# Side-chain substitutions in a minibinder against a *Listeria booriae* metallo-endopeptidase

The target was an ImmA/IrrE family metallo-endopeptidase from *Listeria booriae*, or possibly one domain of it. Its site comprised largely hydrophobic strands, adjoining loops and polar helical surfaces.

Target sequence: MKYLKYYHPTESELRISKLLLAKGIIEPSDLTAENILNKFNLFVIEGDFPLSVHGLGIVLPRGLRNFEYRYQFFHEFVHNISHIGDQRKMDKNTRLKQEKQADSMAMYALIPYHMLHLIDFENNTIKNVCEIFGTNSEISNRRMEQIKNNILAHKPNYLEVHTVAFI

Starting 75-residue minibinder: MKRFRVYGRRGRVLAFRLRKKNGEEEIVYAVSSSPEDEEVSEEAVERLALALLRALIAENPEYVSVEKIEEEEEE

Here is the predicted structure of the unmutated complex.
């Protein structure tokens, strides 16, 4: 895709994409909580607050609906697959850093690198992203801004600017 | 909602021992999330983690038991 020629995924983004691909999560219709739970063999229950038991299961808060459920699921999912080892010794600043990473990783899991080629970069892009990936306008805009900034950061200065104007 | 994220901080971390029917043991970690201004008690995290793990055991015959690992507090 000509719009993604200079897109360079971060290490986290590429790792999430590879994990999803390894489980056969190839297209947006595969990005359901039910399919992910099945493919990663994760158990889920409802509870009073979010909780993750690494490699085994997730607790989601009761009463989440629509995109709130979807976002909270992906947030806990990325925590579930990202942290290994005894986290009881982790200090507060390191925990805060992990939460910031989880927000970015949840966005990468909702709109994965290996599916970016499906985006219509020329026509009604935000609406197209929302429809393809089941995201709201806020997340879709954040992802598209991240993509634009990534391309601009890696595009050679001598190339014509119009190749990025869609963003 | 102005933010799509429900919780901003990781809360408490507890460890549990899972025993398999073949005699193998597995140590797993439960990590909770809490609203920034709310603190979740260790007892609440333990109850919720055990609820998840016991439901998992009921559906997975390779596991036979789960118990919380008591940790020693250090500075």
């Amino acid at each position: 895709m000509k719009y993604l020629k200079y897109y360079h995924p971060t290490e986290s983004e590429l790792r999430i994409s590879k994990l999803l691909l390894a489980k056969g999560i190839i297209e947006p219709s595969d990005l359901t909580a039910e399919n992910i739970l099945n493919k990663f063999n994760l158990f889920v229950i409802e509870g009073d607050f979010p909780l993750s038991v690494h490699g085994l299961g997730i607790v989601l808060p009761r009463g989440l609906r629509n995109f709130e459920y979807r976002y909270q699921f992906f947030h806990e999912f990325v925590h579930n697959i990202s942290h290994i080892g005894d986290q009881r010794k982790m200090d507060k600043n390191t925990r805060l850093k992990q939460e910031k990473q989880a927000d970015s990783m949840a966005m990468y899991a909702l709109i994965p690198y290996h599916m970016l080629h499906l985006i219509d970069f020329e026509n009604n892009t935000i609406k197209n992203v929302c429809e393809i990936f089941g995201t709201n306008s806020e997340i879709s805009n954040r992802r598209m801004e991240q993509i634009k900034n990534n391309i601009l950061a890696h595009k050679p200065n001598y190339l014509e600017v119009h190749t990025v104007a869609f963003i | 909602m102005k933010r799509f994220r429900v919780y901003g901080r990781r809360g408490r971390v507890l460890a549990f021992r899972l025993r398999k029917k073949n005699g193998e043991e597995e140590i797993v970690y439960a990590v909770s999330s809490s609203p920034e201004d709310e603190e979740v008690s260790e007892e609440a995290v333990e109850r919720l983690a055990l609820a998840l793990l016991r439901a998992l055991i009921a559906e997975n015959p390779e596991y036979v038991s789960v118990e919380k690992i008591e940790e020693e507090e250090e500075e």

Each step modified the best design so far, termed the reference. All structures and outcomes were computed, and none was measured experimentally.

## Step 1: F4W + E59L

Our calculations indicated that F4W + E59L strongly disfavored complex formation. Binder F4, in the first strand, had rested against target F67 and Y71, and helical E59 against target F43. The variant could not be placed reliably, leaving the cause unresolved.

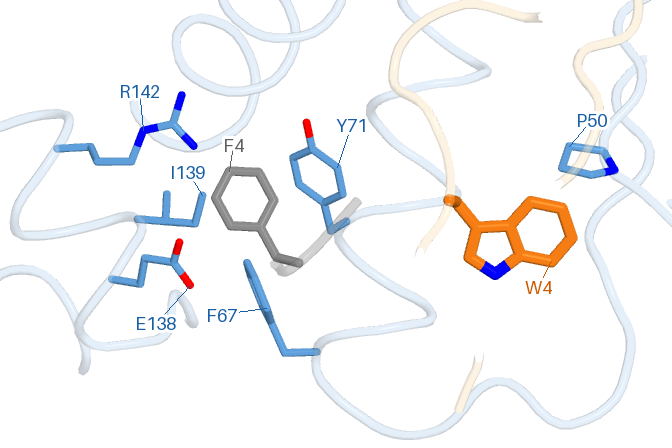
F4W superimposed on the reference pose near target F67 and Y71, with the old side chain gray, the new one orange and target residues blue. These views use one predicted model apiece and draw its polar contacts as dashes; some don't hold up in repeat predictions, and the text doesn't count them.

## Step 2: R5A + Y29P

When R5A + Y29P was introduced, predicted binding declined. Binder position 5 made no persistent contact before or after. In the third strand, P29 touched target H54 but lacked the backbone hydrogen bond that Y29 had made to it, and the binder shifted. Proline has no amide hydrogen and may have disturbed strand pairing.

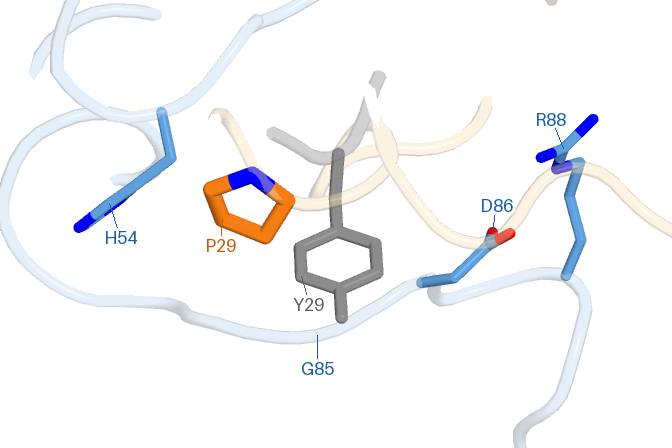
Y29P beside target H54, G85, D86 and R88.

## Step 3: R10M + A49N

The binder bearing R10M + A49N fell far short of the reference in the predictions. Its loop residue R10 had formed a hydrogen bond with target H79 and a salt bridge with E99, while helical A49 had touched target L51. No reliable complex emerged; either the lost charge or a polar amide facing leucine could have been responsible.

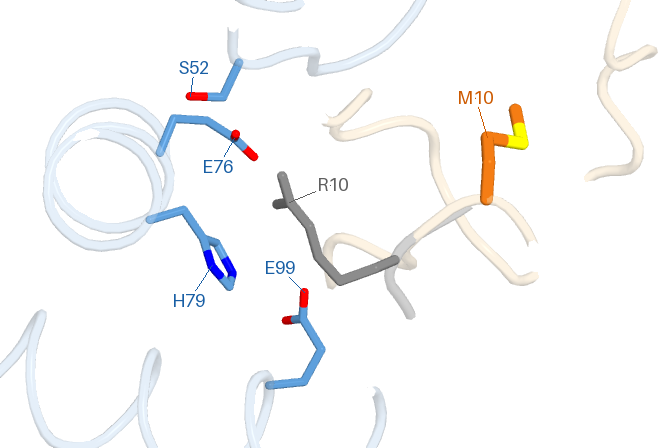
R10M superimposed on the reference pose near target E76, H79 and E99.

## Step 4: A30M + A55G

Modeling suggested that A30M + A55G cost the binder much of its affinity. Its A30 had grazed target L51, S52 and V53, and its A55 had met target F43. Methionine may have crowded the paired strands, or glycine loosened the helix, but the variant's placement was too uncertain to tell.

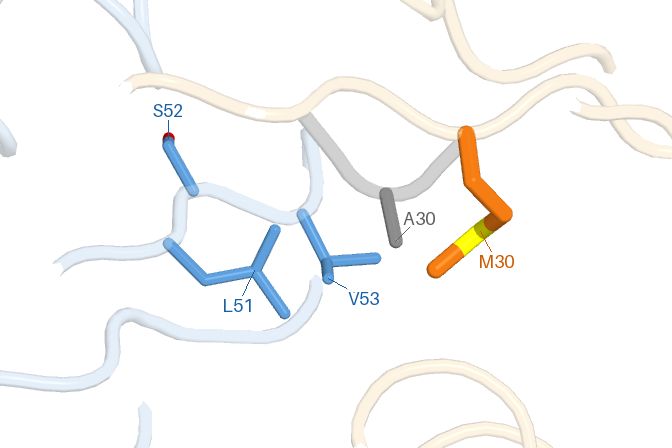
A30M beside target L51, S52 and V53.

## Step 5: V13P + L48Q

With V13P + L48Q, the computed verdict was improvement, and this variant became the reference. Binder P13 preserved loop contacts with target Q87 and R88. In the helix, L48 had lain against target F49, L51 and V59; Q48 kept F49, reached G47 and hydrogen-bonded to the backbone of D48 and F49. These bonds plausibly outweighed contacts lost elsewhere, although proline may also have helped.

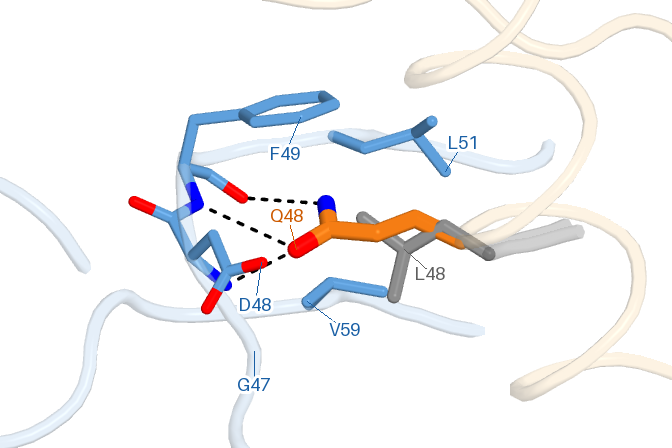
L48Q beside target G47, D48, F49, L51 and V59.

## Step 6: V31S + E36P

V31S + E36P was expected to leave affinity about the same and was not retained. Binder S31 lost valine's contact with target I84 but kept the backbone hydrogen bond to S52, which requires no particular side chain. Binder loop position 36 engaged the target steadily in neither design.

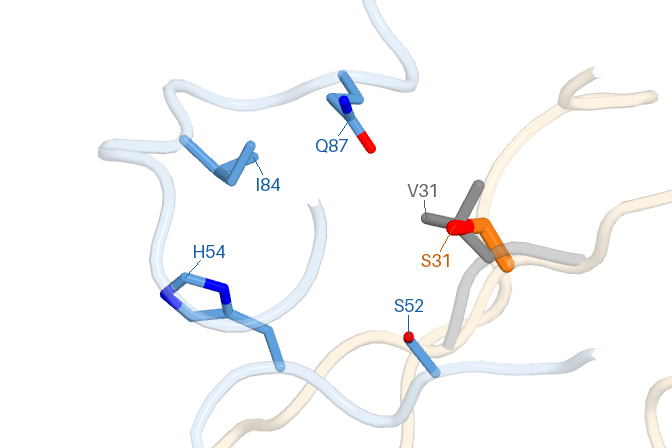
V31S beside target S52, H54, I84 and Q87.

## Step 7: Y7Q + L52E

Calculations indicated that Y7Q + L52E greatly disfavored association. Binder Y7 had contacted target P50 and Q72 from a loop, while helical L52 had nestled among target F43, I45, V53, G57, I58 and V59. No dependable pose was found. Burying a carboxylate in this hydrophobic patch was probably costly, though Y7Q was not tested separately.

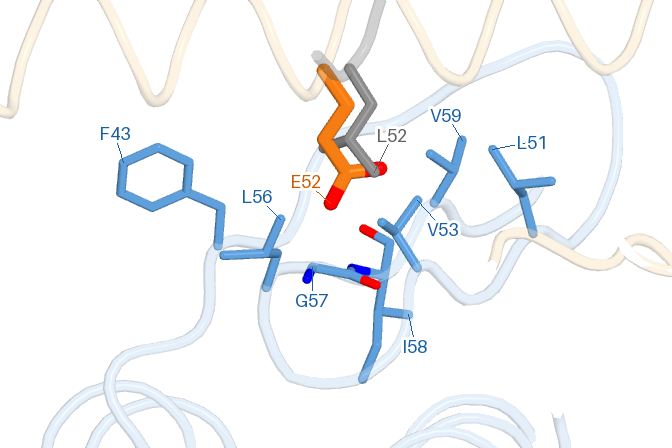
L52E beside target F43, V53, I58 and V59.

## Step 8: S32G + E36P

When S32G + E36P was introduced, predicted binding fell sharply. Binder S32 had leaned on target F49, whereas G32 only brushed P50 and L51. The binder moved, and its F4 and Y7 lost contacts. Because E36P had been tolerated in step 6 and again made no steady contact, glycine's flexibility seemed the likelier cause in this background.

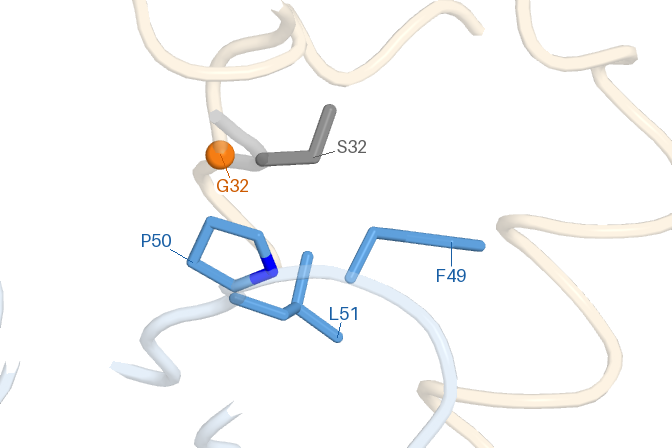
S32G beside target F49, P50 and L51.

## Step 9: S33F + V45R

The binder bearing S33F + V45R was predicted to underperform the reference. Its strand residue 33 stayed paired with target P50, but the ring now lay against H75, E76 and H79, without serine's hydrogen bond to E76. Helical R45 still touched target F49. Either a nonpolar ring in polar surroundings or the new charge may have been unfavorable.

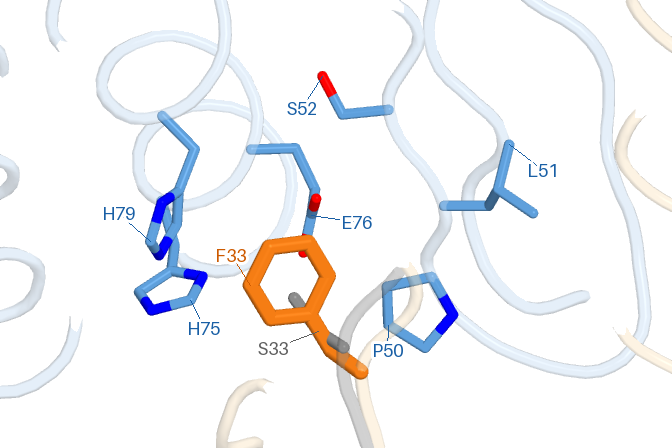
S33F beside target P50, H75, E76 and H79.

## Step 10: P13I + V31I

Modeling suggested that the binder lost affinity upon P13I + V31I. Its I13 still met target Q87 and R88, and its I31 remained paired with target S52 while losing I84. That loss had been tolerated in step 6, so the contacts offered no clear explanation.

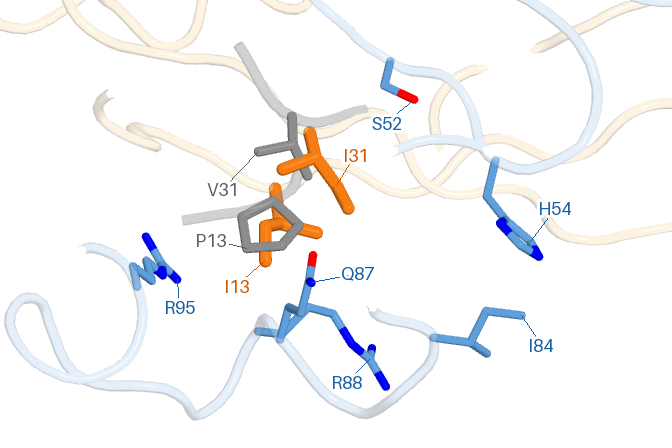
V31I and P13I beside target S52, I84, Q87 and R88.

## Step 11: Y29F + E72L

For Y29F + E72L, the computed verdict was essentially no change, and the reference stood. Binder F29 retained tyrosine's contact with target R88, adding D86 and a backbone hydrogen bond to H54, which suggested that the hydroxyl was dispensable. Binder position 72, near the C terminus, had no lasting contact in either form.

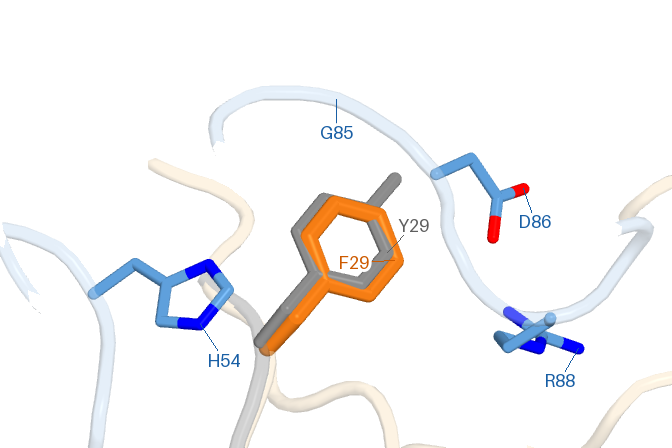
Y29F beside target H54, G85, D86 and R88.

## Step 12: R9Y + L52S

R9Y + L52S was expected to lower affinity substantially. In the binder loop, Y9 stayed against target H79 and E99 but lacked arginine's salt bridge to E76. Binder S52 scarcely reached target I45 and V59 in the patch that leucine had covered. Lost charge pairing and lost hydrophobic burial may both have contributed.

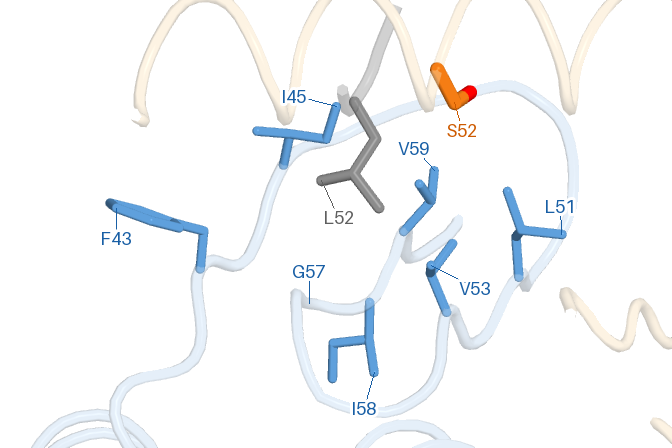
L52S beside target F43, I45, V53 and V59.

## Step 13: R9K + V40L

Our calculations indicated that R9K + V40L markedly disfavored complex formation. Binder loop residue 40 kept its contact with target F49, but K9 held none of arginine's contacts with target E76, H79 and E99, and the pose changed. Positive charge alone was apparently no replacement for the guanidinium group.

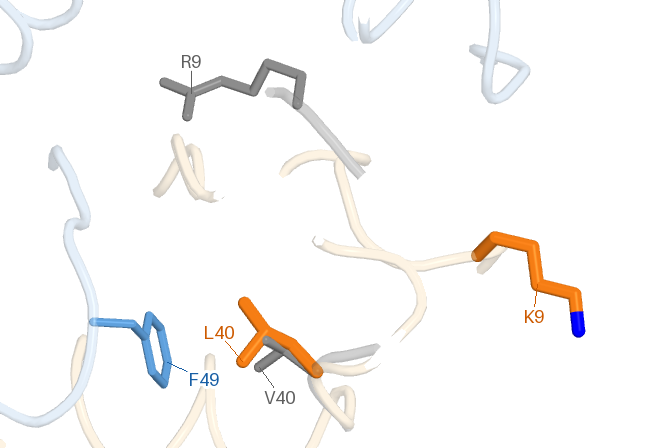
R9K + V40L with target F49, the earlier binder superimposed on the variant's pose.

## Step 14: V40L + L52F

When V40L + L52F was introduced, predicted binding improved, and both substitutions were carried forward. Binder L40 again met target F49. F52 kept all of leucine's partners and added target L56, suggesting that the larger ring filled the hydrophobic patch better. The presence of V40L here also pointed to R9K as the liability in step 13.

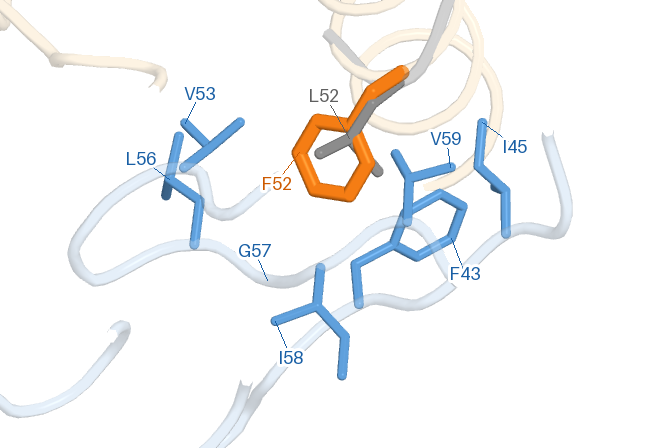
L52F beside target F43, I45, V53, L56 and V59.

## Step 15: V31S + S32G

The binder bearing V31S + S32G outperformed the reference in the predictions and replaced it. Its S31 remained paired with target S52, while G32 gave up target F49 for glancing contacts with P50, L51 and E99. The binder repositioned: its F4 left target Y71 for R95 and L96, and its R5 gained a salt bridge to target E76. Glycine may have permitted rearrangement both here and in step 8, with the surrounding sequence deciding whether it helped.

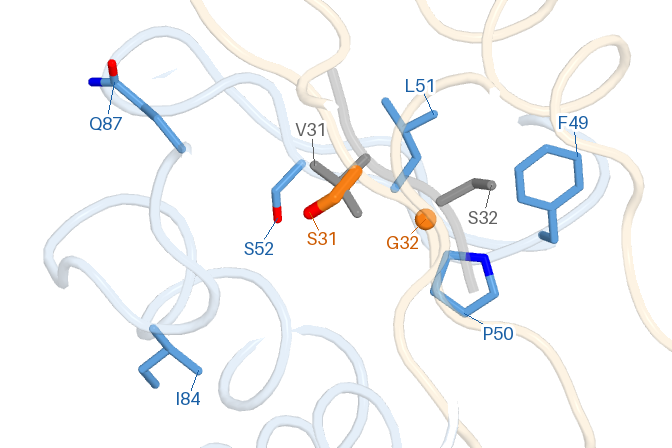
V31S + S32G beside target F49, P50, L51 and S52.

## Step 16: L40K + A44L

Modeling suggested a large loss of affinity upon L40K + A44L. Binder L40 and helical A44 had both touched target F49; L44 still did, but K40 did not. Binder E39 also lost its salt bridge to target K92. Removing hydrophobic cover from F49 or crowding it with leucine could have explained the decline.

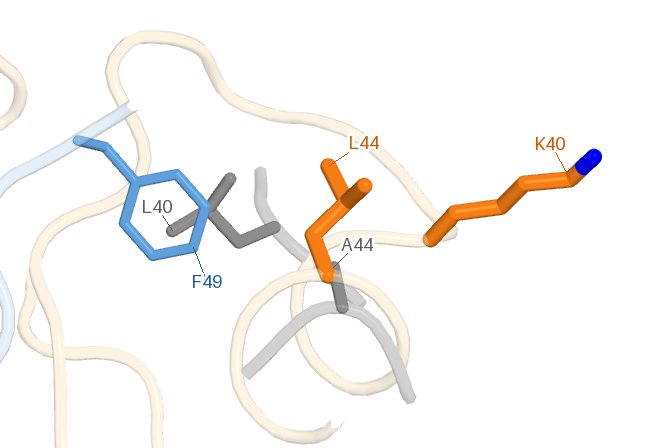
A44L and L40K beside target F49.

## The resulting design

The best design combined V13P + V31S + S32G + V40L + L48Q + L52F. Reached in step 15, it had a confidently modeled interface and was predicted to bind far better than the starting design.

Final sequence: MKRFRVYGRRGRPLAFRLRKKNGEEEIVYASGSSPEDEELSEEAVERQALAFLRALIAENPEYVSVEKIEEEEEE

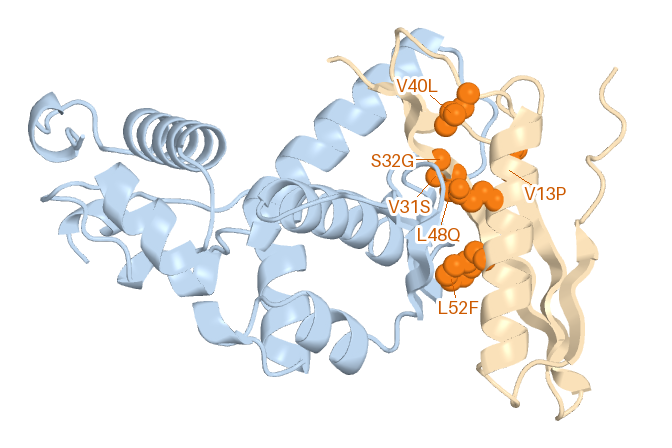
The final complex, with the target pale blue, the binder pale orange and substituted side chains as orange spheres.

## What the target favored

The predictions favored a binder strand whose positions 29, 31 and 33 paired through the backbone with target H54, S52 and P50. Position 29 accepted tyrosine or phenylalanine, while small residues suited 30 to 33. In the helix, they favored a large hydrophobic residue at 52, against the target patch around F43, V53 and V59, and glutamine at 48, bonded to the backbone of target D48 and F49. Nonpolar binder residues at 40, 44 and 45 covered the F49 ring. An arginine faced target E76 and E99, supplied in the final pose by binder R5.

The predictions argued against polar residues at binder position 52, lysine at 40, proline at 29, added bulk at 30, 33 or 44, and replacing an arginine engaged with those glutamates. Glycine at 32 depended on context. Because substitutions came in pairs, these individual preferences remained inferences.